# Designing a minibinder against a haloacid dehalogenase

The target is a haloacid dehalogenase from Bifidobacterium, possibly a single domain of the protein. Its site spans several helices and loops, mixing acidic and hydrophobic side chains.

Target sequence: MGANSGKAAIFDLDGTLLDSMGVWDQVDIDFLGRRGIEVPDDYMSTVSSMQFRQIAEYTIKRFDLDDTPEDLMNEWTEMATHAYATIVEAKPHALQYLAYLRQSGAKLAVATTLLPSMRVAAMRHTGLDEYFDVVCSVDEVGDTGKEEPDVYLKAAQLLNVEPKNCTVFEDILVGIRSAKSVGMHAWAMHDDSSDLDWQTICDEADGIMFDFSDAPVRL

Starting binder: RKLTEKQKRRILYRQFRRFNFYVYLMLEELRGDGGIGDEEYRRITDRAYASFDAYMRRLERKRE

The binder has 64 residues and meets the target mainly through two helices. All structures and binding effects here are computed rather than measured, and may be mistaken. Each design is compared with the reference, the best design so far, which is initially the starting binder. Target residues are always labelled as such; all others are the binder's.

## The middle of the first helix and its neighbours

We assess R to K at position 14 with S to D at position 51; the binder is predicted to fall far below the reference. R14 forms a salt bridge with target D25, while S51 lies near target E147. Lysine may bridge less well, or aspartate may repel the glutamate, but the model cannot place this design reliably.

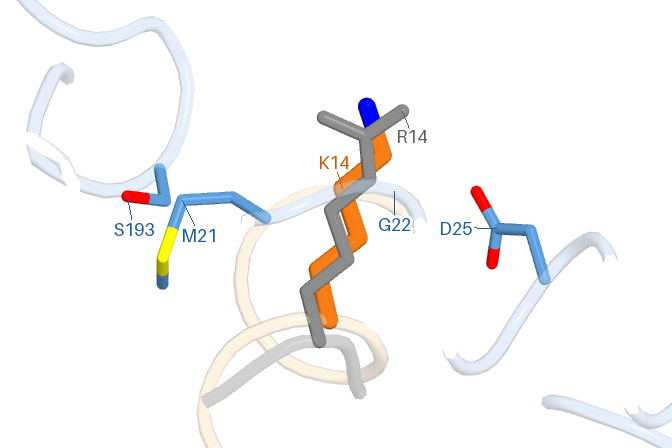
R to K at position 14 near target G22 and D25, with the old side chain gray, the new one orange and target residues blue. Only one of the repeated predictions is pictured each time, with dashes for its possible hydrogen bonds; some don't hold up in repeat predictions, and the text doesn't count them.

Changing F to Y at position 21 and F to V at position 52 decreases predicted affinity. F21 nestles among target W24, F52, T77, A80 and M118, while binder F52 only grazes target T144. The new pose is uncertain, but a hydroxyl could be costly in that largely hydrophobic pocket.

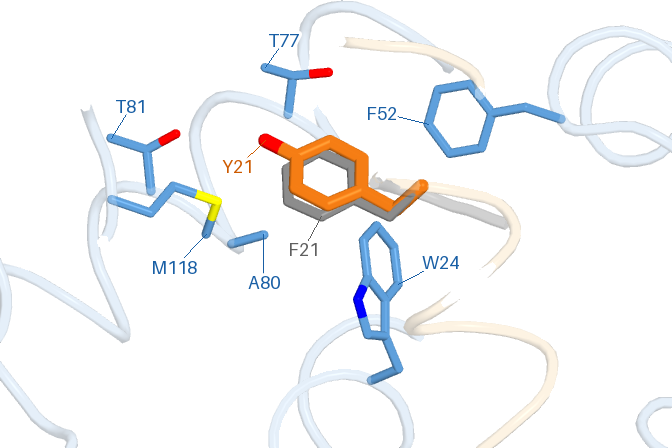
F to Y at position 21, among target W24, F52 and M118.

Adding F to S at position 16 and L to V at position 25 should make binding about the same. Serine trades the ring's packing along target S48 to M50 for a hydrogen bond to the backbone of target S48, perhaps compensating. Valine still touches target L115.

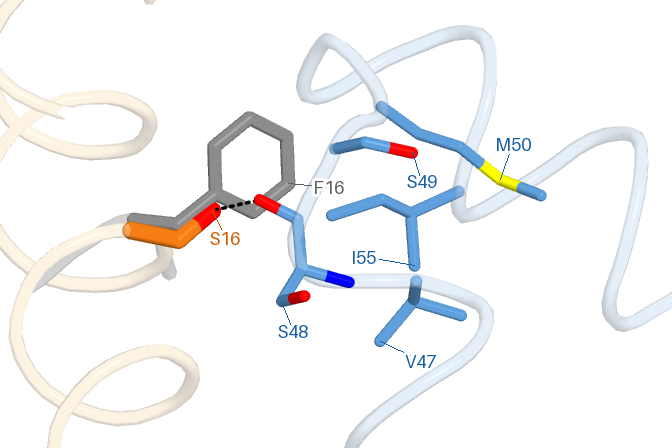
F to S at position 16, beside target S48, S49 and M50.

With N to A at position 20 and F to M at position 52, the modelled interaction loses much of its strength. N20 hydrogen-bonds to the backbone of target M50 and F52, which alanine's side chain cannot do. That is a plausible cause, though binder position 52 changes too and no dependable pose emerges.

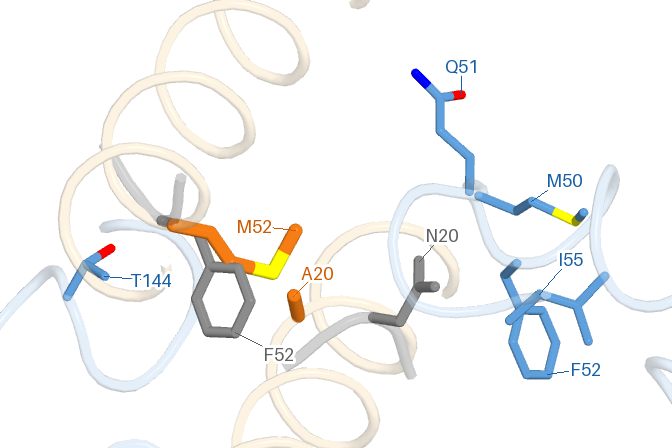
N to A at position 20 and F to M at position 52, overlaid on the earlier pose near target M50, F52 and T144.

Changing F to L at position 16 and A to R at position 48 is predicted to leave the binder far less able to bind. Its placement is unresolved. Since the earlier serine design manages without the F16 ring, suspicion falls on the bulky arginine, replacing an alanine close to target V141.

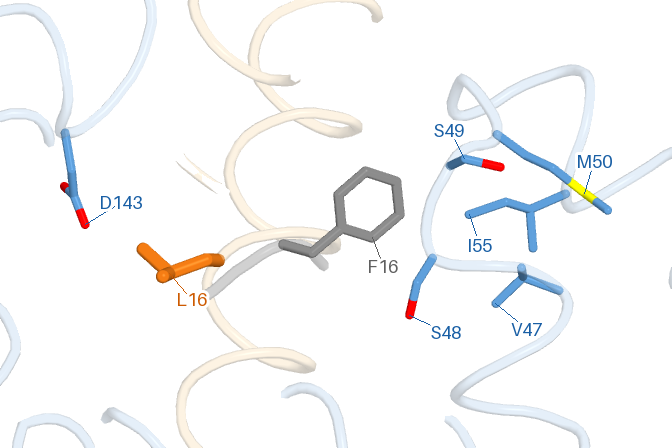
F to L at position 16, overlaid on the earlier pose beside target S48 and M50.

## The chain ends and the polar contacts

For R to F at position 1 with L to V at position 59, we'd expect binding on par with the reference. Phenylalanine reaches target D195, where R1 has no lasting contact, and valine settles against target L196, which leucine only brushes. K62 loses its hydrogen bond to target T200, possibly offsetting these gains.

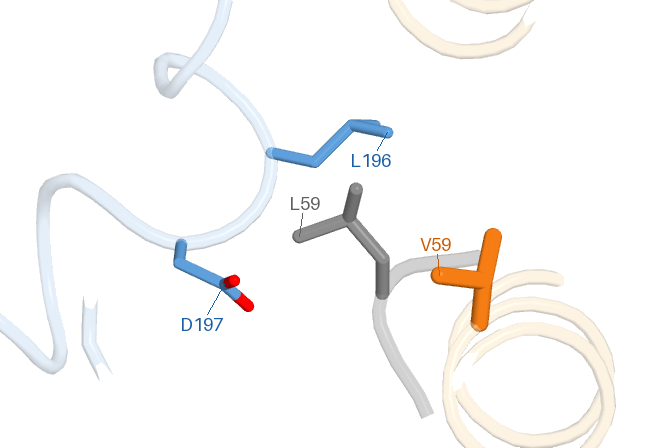
L to V at position 59, near target L196 and D197.

We assess Q to E at position 15 with T to R at position 45; the binder is predicted to underperform the reference. Q15 hydrogen-bonds to the backbone of target S193, while T45 skims target Q51. The pose is unclear, but glutamate lacks glutamine's donor group and brings negative charge to an acidic region.

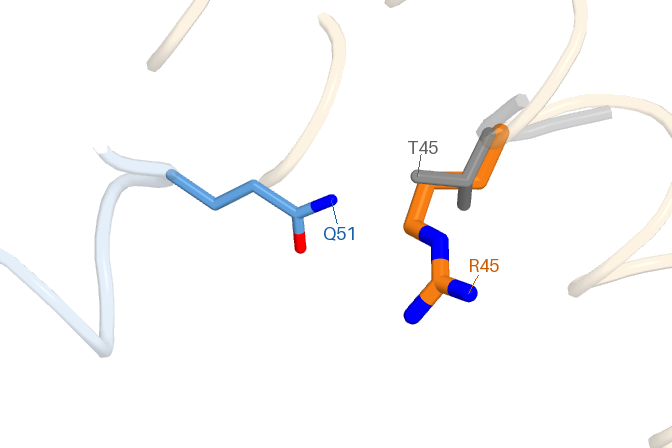
T to R at position 45, overlaid on the earlier pose near target Q51.

Combining Q to E at position 15 with N to A at position 20 sharply decreases predicted affinity. Both amides that bond to the target's backbone are gone, and no trustworthy pose results. Each change has now accompanied a decline twice, although neither is tested alone.

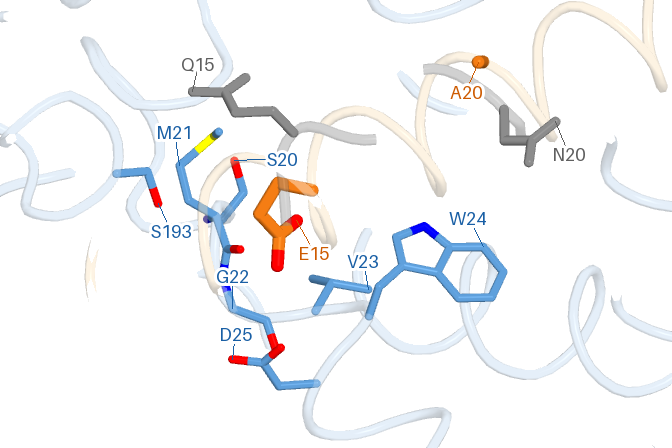
N to A at position 20 and Q to E at position 15, overlaid on the earlier pose with target M21, D25 and S193.

Adding R to I at position 17 and Y to V at position 55 should make binding much weaker. R17 pairs with target D28 and lies against target W24, I55 and W76; Y55 covers target T144 and V174. The shorter replacements probably cannot reach as far, and isoleucine has no charge to pair, but the model offers no firm arrangement.

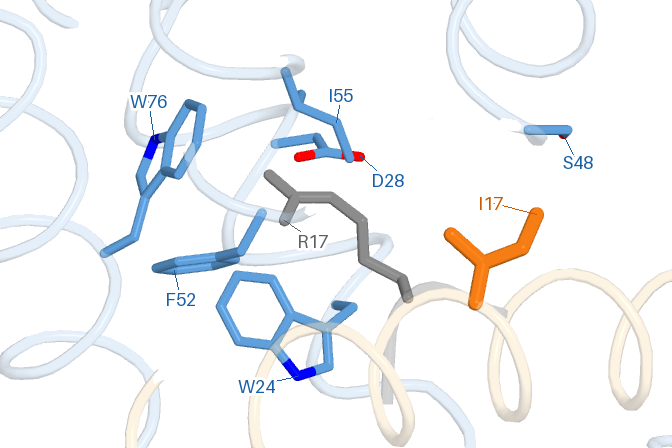
R to I at position 17, overlaid on the earlier pose near target W24, D28 and W76.

With I to T at position 44 and L to F at position 59, the modelled interaction keeps its strength. Threonine and phenylalanine firm up faint contacts with target V141 and L196, respectively, while K62 again lets go of target T200. These peripheral positions seem tolerant.

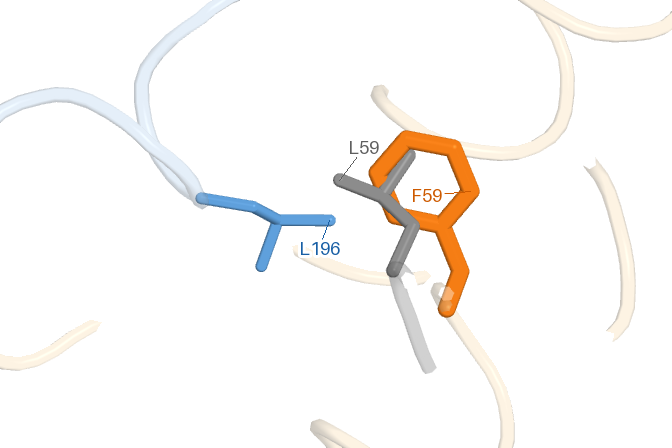
L to F at position 59 near target L196, with the old binder overlaid on the new pose.

Changing L to I at position 3 and F to H at position 19 is predicted to leave the binder about as able to bind. Isoleucine preserves the packing on target D195 and L196, and histidine, like phenylalanine, makes only glancing contact with target T144.

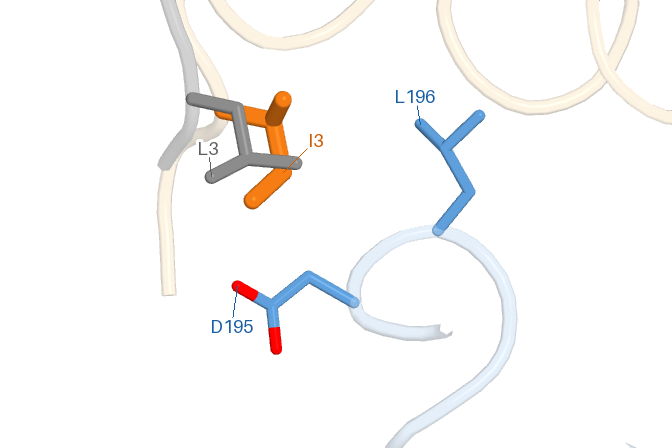
L to I at position 3, beside target D195 and L196.

For K to F at position 8 with R to K at position 10, we'd expect binding comparable to the reference. Position 8 still rests on target L196, and K10 turns a marginal contact with target D25 into a salt bridge. However, I11 and L12 lose touch with target L196, which may cancel the benefit. The starting binder remains the reference.

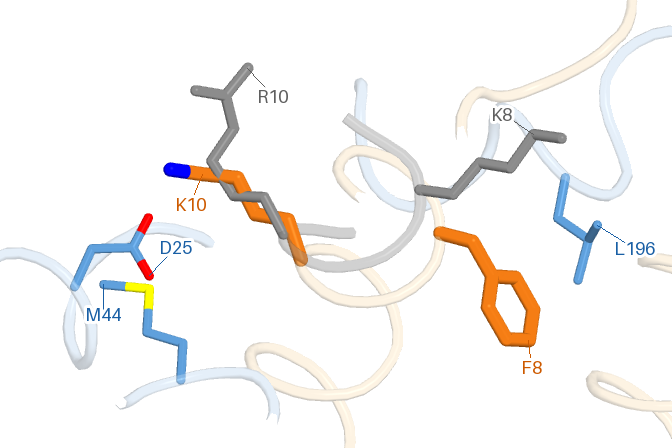
R to K at position 10 and K to F at position 8, with target D25, M44 and L196.

## Around target V141, D14 and Q51

We assess M to Q at position 26 with T to R at position 45; the binder is predicted to outperform the reference by a wide margin. M26 lies against target E140 and V141. Glutamine contacts target L115 and V141 and adds a hydrogen bond to the backbone of target G142. R45 remains barely in reach of target Q51, so the new bond is the likelier explanation, though unproven. Both changes enter the reference.

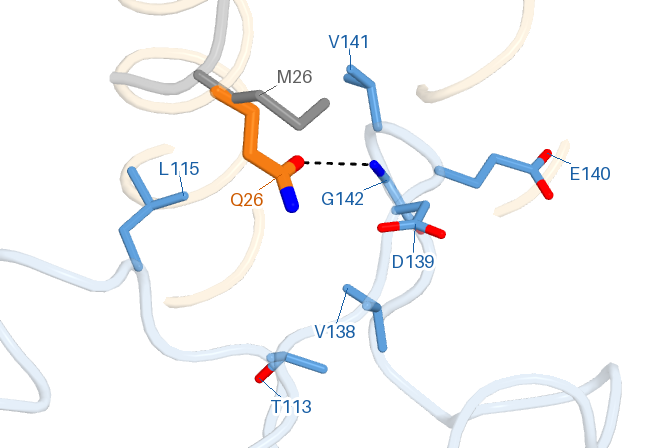
M to Q at position 26, near target L115, V141 and G142.

Changing K to I at position 8 and Q to F at position 26 greatly decreases predicted affinity, leaving the pose in doubt. K8 touches target L196, but an earlier design tolerates a hydrophobic residue there. More likely, the ring at 26 crowds the loop while forfeiting the bond to target G142.

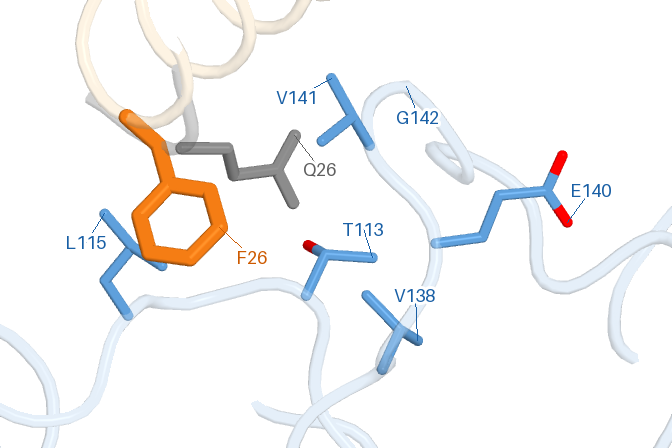
Q to F at position 26, overlaid on the earlier pose near target V141 and G142.

Adding Y to W at position 22 and L to F at position 59 should make binding weaker. Tryptophan packs against target Y84, L114 and M118 but loses tyrosine's hydrogen bonds to target D14 and Y84. F59, tolerated earlier, now meets target L196 and D197, so the missing hydroxyl is the stronger suspect.

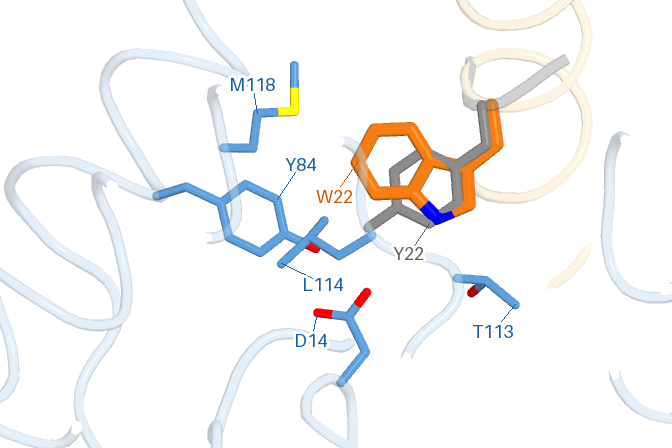
Y to W at position 22, among target D14, Y84 and L114.

With R to Q at position 18 and R to A at position 63, the modelled interaction gains strength. Glutamine replaces a salt bridge to target D14 with hydrogen bonds to target D14 and Y84, still touching target M21. A neutral amide may be easier to bury here. Alanine also sits closer against target L196 than R63 does, so either change could contribute. Both are carried forward.

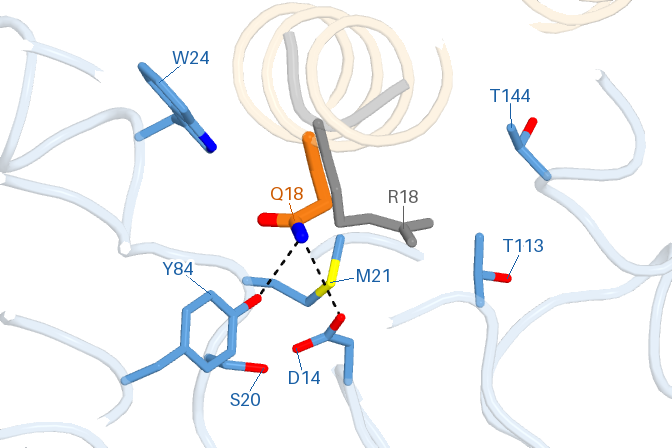
R to Q at position 18, near target D14, M21 and Y84.

Changing Y to H at position 49 and E to A at position 60 is predicted to leave the binder less able to bind. Histidine retains contact with target Q51, and alanine gives up only a fleeting touch of target S48. These local differences explain little, though Q18 also loses its bond to target D14. The reference stands.

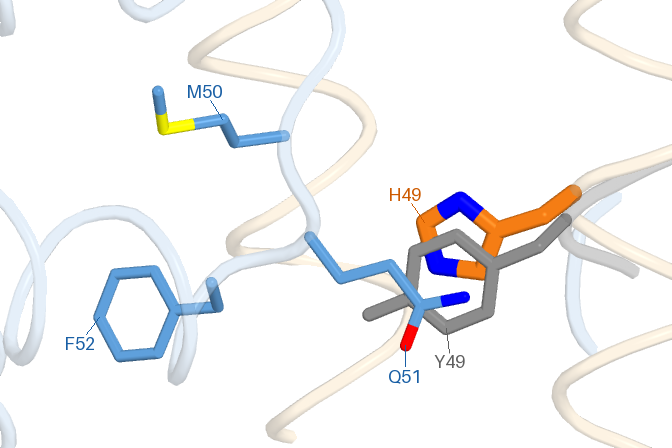
Y to H at position 49, beside target Q51.

## The whole interface

The best design carries Q18, Q26, R45 and A63. It is predicted to bind far better than the start, with a confidently modelled interface.

Final binder: RKLTEKQKRRILYRQFRQFNFYVYLQLEELRGDGGIGDEEYRRIRDRAYASFDAYMRRLERKAE

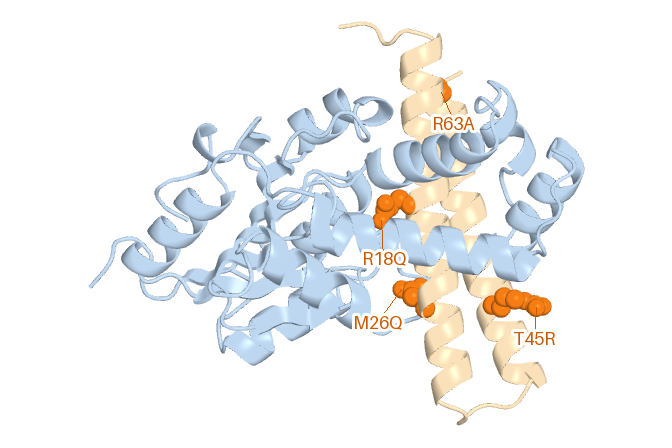
The final complex, with the target pale blue, the binder pale orange and side chains that differ from the start as orange spheres.

Because changes come in pairs, individual preferences are inferences. The predictions favor a first helix rich in hydrogen-bonding side chains: Q15, N20 and Q26 for the backbone of target S193, M50 and G142, and Q18 and Y22 near target D14 and Y84. They also favor arginines at 14 and 17, facing target D25 and D28, and phenylalanine at 21 in the hydrophobic pocket. Y55 supplies packing on target V174, while positions 3, 44 and 59 accept some variation.

The predictions argue against removing the backbone-binding amides, placing acids at 15 or 51, adding a hydroxyl at 21, or putting bulkier side chains at 22, 26 or 48.